# A helical minibinder against an HNH endonuclease domain

The starting design, a 65-residue minibinder, laid two helices against an HNH endonuclease domain-containing protein from Acetobacteraceae.

Target sequence: MAAAMTWSDPARDVAFPRARALTLMTEGHIVHCVWSGKRLTADNLDVDHCLPWSAWPCSDLWNLMPTDRRVNQVSKRDRLPSAEALTAAEDSISTWWTAAYLQPGDPILPARFRAEAVASLPGITISGSPDSKTIYTALGLQRVRLRQNQGVPEWAWRS

Starting binder: MKERIEKLESEVKFFKKMLKYLAREYEEAKKNKSKSAEFYKRVFKFALDYYEELKKLLKEAKKKQ

The binder's first helix ran along target Leu141, Val144, Arg145 and Gln148. Its second stretched from target Ala83 and Glu84, across Thr137 and Leu141, to the loop around Gly123. All structures and all changes in binding described here were computed rather than measured. Each candidate was built on the running best and compared with it.

## The center, around target Leu141

The first candidate was Phe15Tyr + Val43Gly. Both original side chains rested on target Leu141, and the valine also covered Gly140. The predicted verdict was unfavorable. The tyrosine only grazed target Pro122 and Arg145, and the glycine hardly reached Thr137 and Leu141. Poorer coverage of this hydrophobic patch probably mattered, though the swaps could not be separated.

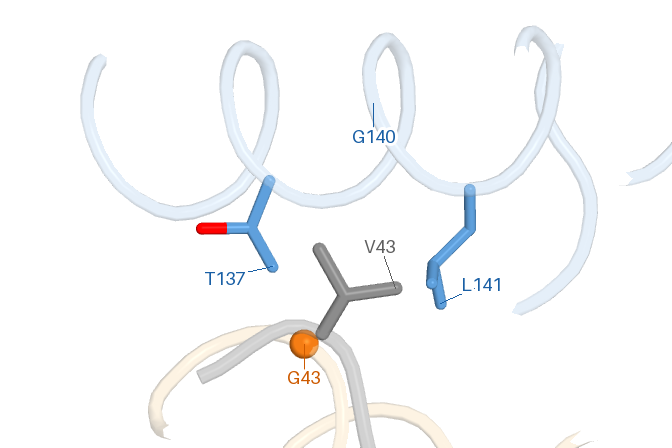
Val43Gly beside target Thr137, Gly140 and Leu141, with the old side chain gray, the new residue orange and the target's residues blue. Dashes in these pictures mark polar contacts in a single prediction; only those that persist from model to model count as bonds in the text.

Phe46Arg replaced a ring lying across target Gly123, Ile124, Thr137, Ala138 and Leu141. With it, the binder was predicted to bind less tightly. The arginine hydrogen-bonded to target Thr134 and the Gly123 backbone but left Ile124 and Leu141, suggesting that polar bonds were poor compensation for hydrophobic contact here.

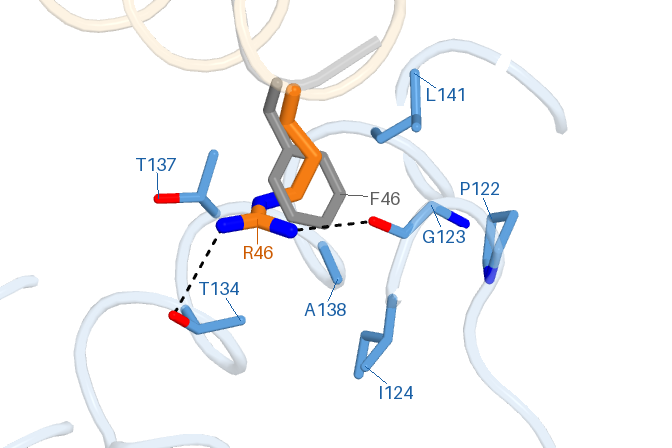
Phe46Arg among target Gly123, Ile124, Thr134, Thr137, Ala138 and Leu141.

## The edges of the site

Phe39Leu shrank a side chain that touched target Ala83, Leu86 and Gly140. The computed call was that binding went up, and this became the running best. Leucine kept only Leu86, but elsewhere binder Tyr21 hydrogen-bonded to target Arg147, binder Glu25 formed a salt bridge with that arginine, and binder Tyr40 hydrogen-bonded to target Arg143. The smaller side chain may have let the helices settle more comfortably.

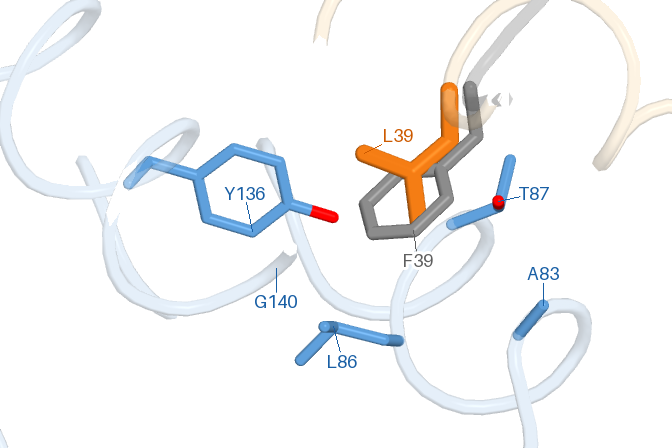
Phe39Leu near target Ala83, Leu86 and Gly140.

Ser36Lys changed a serine that sat against target Ala83 and hydrogen-bonded to Glu84. It left the predicted interaction about the same and was not kept. The lysine made a salt bridge with Glu84, while the bridge from binder Glu25 to target Arg147 disappeared, perhaps an even trade.

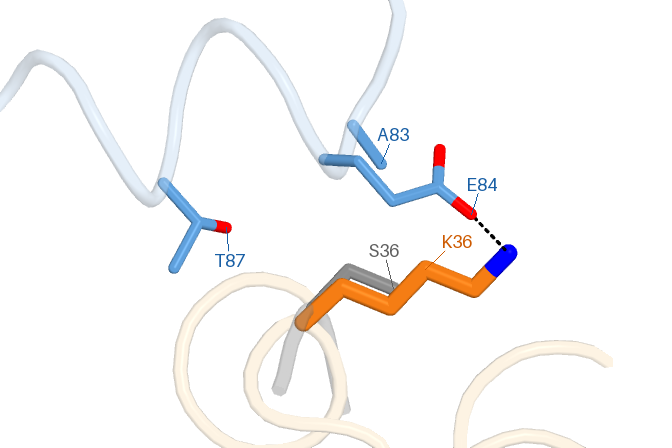
Ser36Lys beside target Ala83 and Glu84.

Tyr21Phe removed the hydroxyl from a ring that lay against target Val144 and Gln148 and hydrogen-bonded to Arg147. Modelled binding was essentially unchanged relative to the running best, so tyrosine stayed. Phenylalanine kept the Val144 and Gln148 contacts, implying that the hydrogen bond contributed little.

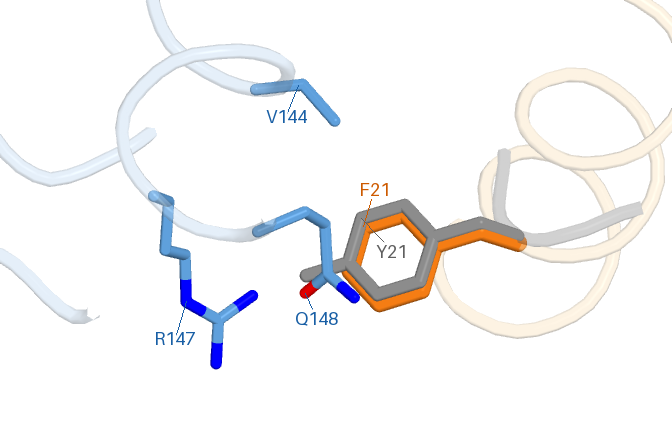
Tyr21Phe with target Val144, Arg147 and Gln148.

Next came Leu39Ile + Arg42Lys. The leucine touched target Leu86, while the arginine formed a salt bridge with target Glu90, hydrogen-bonded to Thr137 and leaned on Lys133 despite their like charges. The predicted verdict was strongly unfavorable. Isoleucine added contacts with target Ala83 and Tyr136, but lysine retained only the Glu90 bridge. Arginine's guanidinium can serve several partners at once and may have been missed, although isoleucine's branching could also have fitted badly.

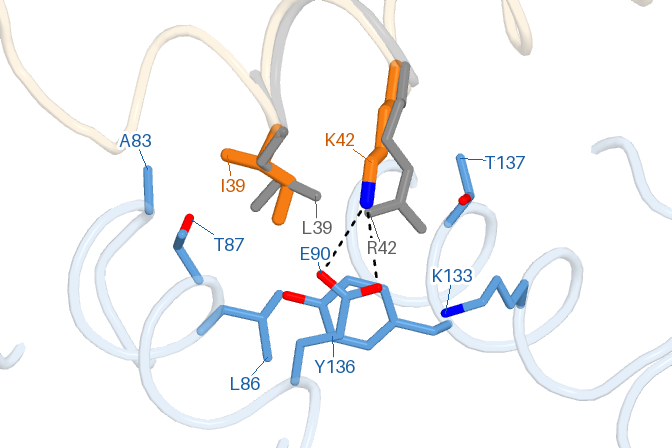
Leu39Ile + Arg42Lys near target Leu86, Glu90, Lys133, Tyr136 and Thr137.

## The middle of the helical face

Val43Ala + Glu53Pro altered the valine over target Gly140 and Leu141, and a glutamate with no steady target contact. With these, the binder was expected to bind far less tightly. Alanine merely brushed target Thr137, proline found no steady partner, and binder Leu39 lost target Leu86. Trimming the valine probably left a gap, but proline also disrupts helices, so either could have been responsible.

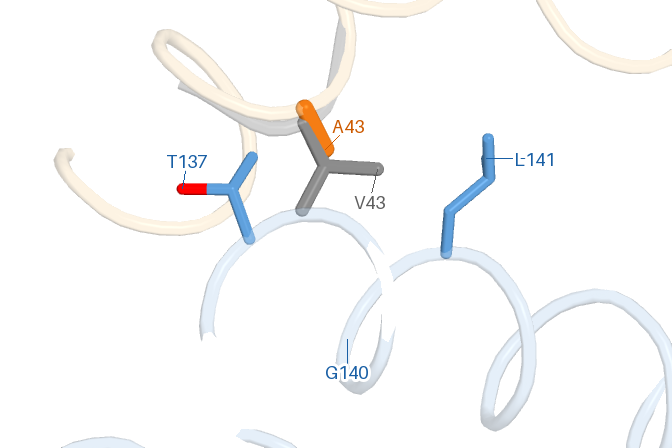
Val43Ala by target Thr137, Gly140 and Leu141.

Leu22Tyr + Ala47Phe put aromatic rings at positions that touched target Val144 and Leu141, respectively. Here the computed call was sharply down. The complex could not be modelled reliably, leaving no new contacts to read. Crowding was plausible, since both side chains grew.

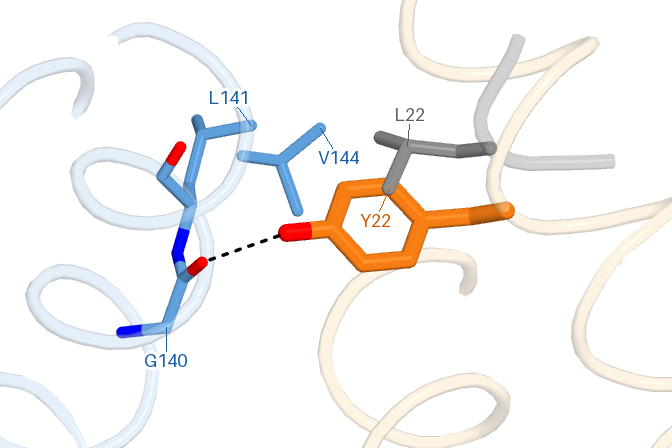
Leu22Tyr near target Gly140, Leu141 and Val144.

## Along the binder's second helix

Leu39Lys placed a charge where leucine met target Leu86. It greatly weakened the predicted interaction. The lysine left Leu86 for target Thr87 and a salt bridge with Glu90, and binder Glu25 lost its bridge to target Arg147. The new ion pair apparently could not replace a well-fitted hydrophobic contact.

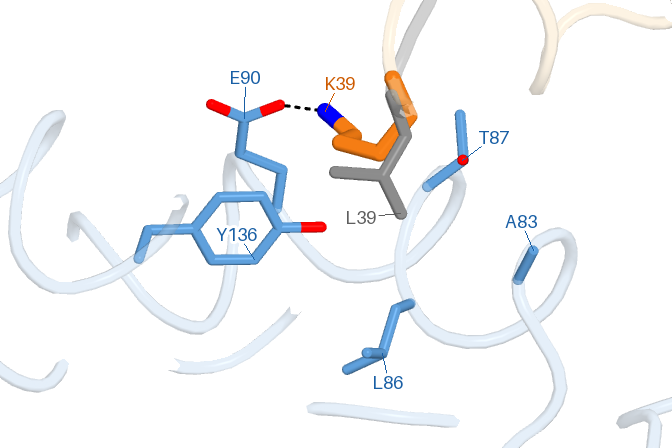
Leu39Lys among target Leu86, Thr87 and Glu90.

Tyr50Asp removed a ring that rested on target Gly123. Modelled binding was weaker than for the running best. Aspartate only skimmed target Pro122, Gly123 and Leu141, and the same Glu25 bridge vanished. A short, charged side chain probably made a poor cover for this largely nonpolar loop.

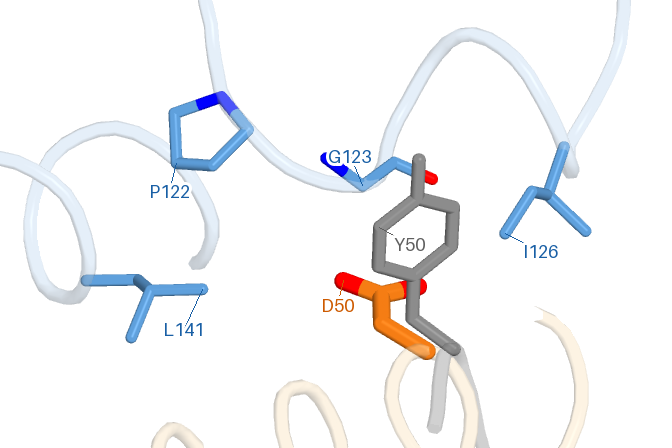
Tyr50Asp beside target Pro122, Gly123 and Leu141.

Arg42Ile + Phe46Thr replaced both the arginine linking target Glu90 and Thr137 and the ring spanning the surface from Ile124 to Leu141. The predicted verdict was heavily unfavorable. Isoleucine touched only target Thr137, and threonine only Gly123 and Thr137. A salt bridge, a hydrogen bond and much hydrophobic contact went together, a likely explanation that did not single out either swap.

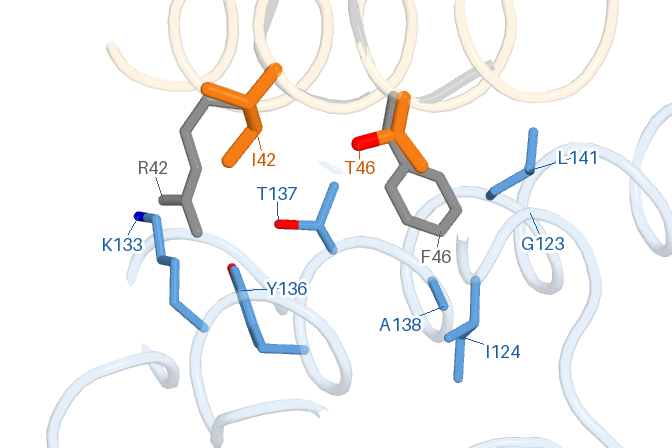
Arg42Ile + Phe46Thr near target Gly123, Ile124, Lys133, Thr137 and Leu141.

Lys35Val changed a residue that scarcely reached target Thr87. With it, the binder was predicted to bind about as tightly, and the running best stood. Valine settled against target Glu84 and Thr87, but extra contact on this polar rim seemed to be worth little.

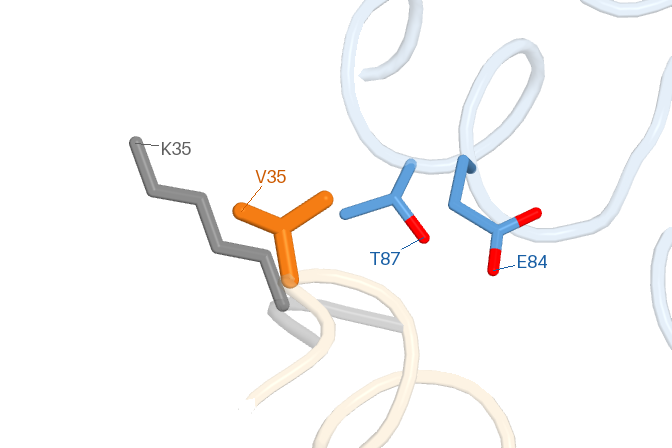
Lys35Val beside target Glu84 and Thr87.

Ala47Arg put a long, charged side chain where a methyl group met target Leu141. The computed call was steeply down, and no trustworthy bound arrangement emerged. Together with the earlier candidate carrying phenylalanine here, this suggested that the position had little room to spare.

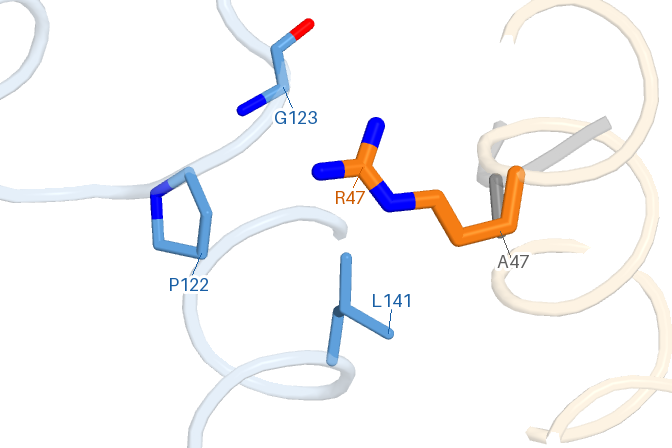
Ala47Arg near target Pro122, Gly123 and Leu141.

Ser36Met + Tyr50Asp changed the serine bonded to target Glu84 and the ring on target Gly123. The pair weakened the predicted interaction. Methionine touched target Ala83 and Glu84 without the hydrogen bond, aspartate again hardly met the loop, and binder Phe15 lost target Leu141. Tyr50Asp alone had given a similar outcome, so it may have accounted for the decline.

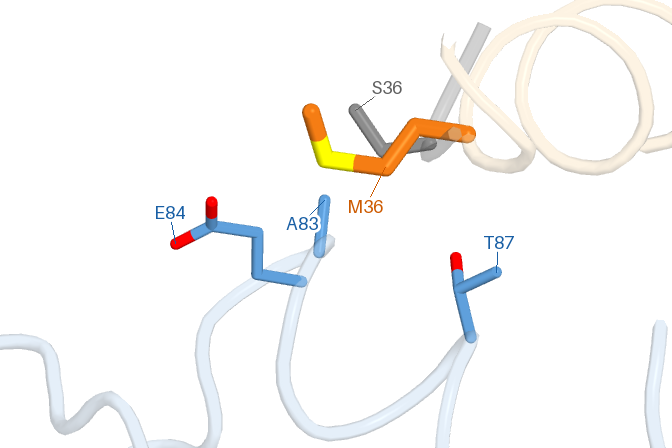
Ser36Met beside target Ala83, Glu84 and Thr87.

## The binder's first helix and its neighbors

Tyr21Gln + Leu39Asn substituted polar amides for the ring against target Val144, Arg147 and Gln148 and the leucine on target Leu86. Modelled binding fell far below the running best. Glutamine made only glancing contact with Arg147 and Gln148, while asparagine shifted to target Thr87. Losing Leu86 echoed the lysine result at position 39, though the missing ring may also have counted.

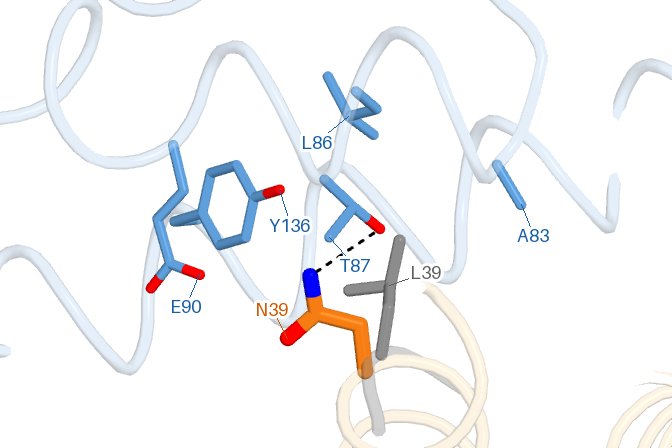
Leu39Asn among target Leu86, Thr87 and Glu90.

Phe14Ile + Met18Ala shrank a ring that touched target Arg145 and a methionine lying across target Leu141, Val144 and Arg145. The predicted verdict was favorable, and the pair was carried forward. Isoleucine kept Arg145, while alanine only brushed Leu141 and Val144. Binder Phe15 and Tyr50 both gained contact with target Pro122, although the Glu25 bridge and the Tyr40 hydrogen bond were lost. Less bulk may have let the binder approach the loop, but neither swap was tested alone.

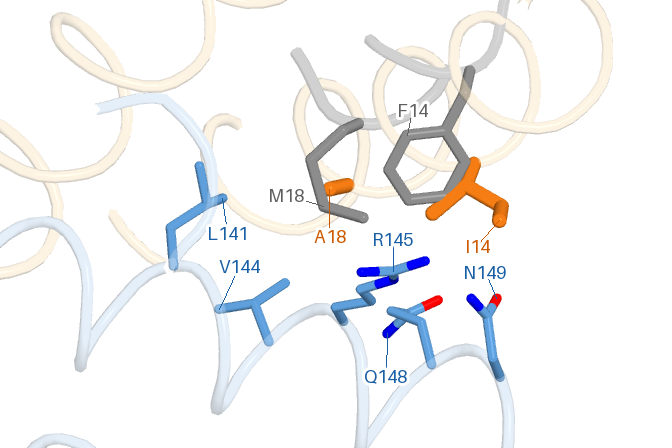
Phe14Ile + Met18Ala near target Leu141, Val144, Arg145 and Gln148.

## The interface as a whole

The best design overall carried Phe14Ile + Met18Ala + Phe39Leu. It was predicted to bind far better than the start, with a confidently modelled interface.

Final binder: MKERIEKLESEVKIFKKALKYLAREYEEAKKNKSKSAELYKRVFKFALDYYEELKKLLKEAKKKQ

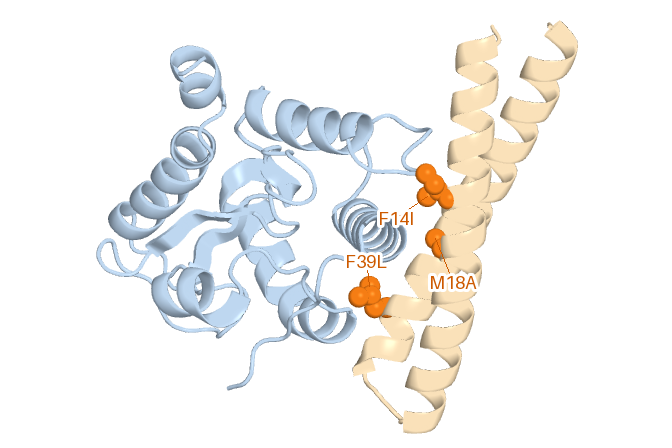
The final complex, with the target pale blue, the binder pale orange and the side chains that differ from the start as orange spheres.

The predictions favored a closely fitted hydrophobic center on target Leu141 and the neighboring loop. On the binder, that meant phenylalanine at 46, tyrosine at 50, a small residue at 47 and leucine at 39 against target Leu86. Phe15, Leu22 and Val43 completed the surface, and Arg42 linked target Glu90 and Thr137. Keeping these four looked prudent, though each was changed only alongside another swap.

Along the binder's first helix, the predictions favored the smaller pair of Ile14 and Ala18, and accepted either tyrosine or phenylalanine at 21. Rim positions 35 and 36 tolerated the single swaps tried, without gain. The changes to avoid were charges at 39, 46, 47 or 50, even when they made new polar bonds, and probably also bulk at 47, trimming of Val43 and proline within the helix.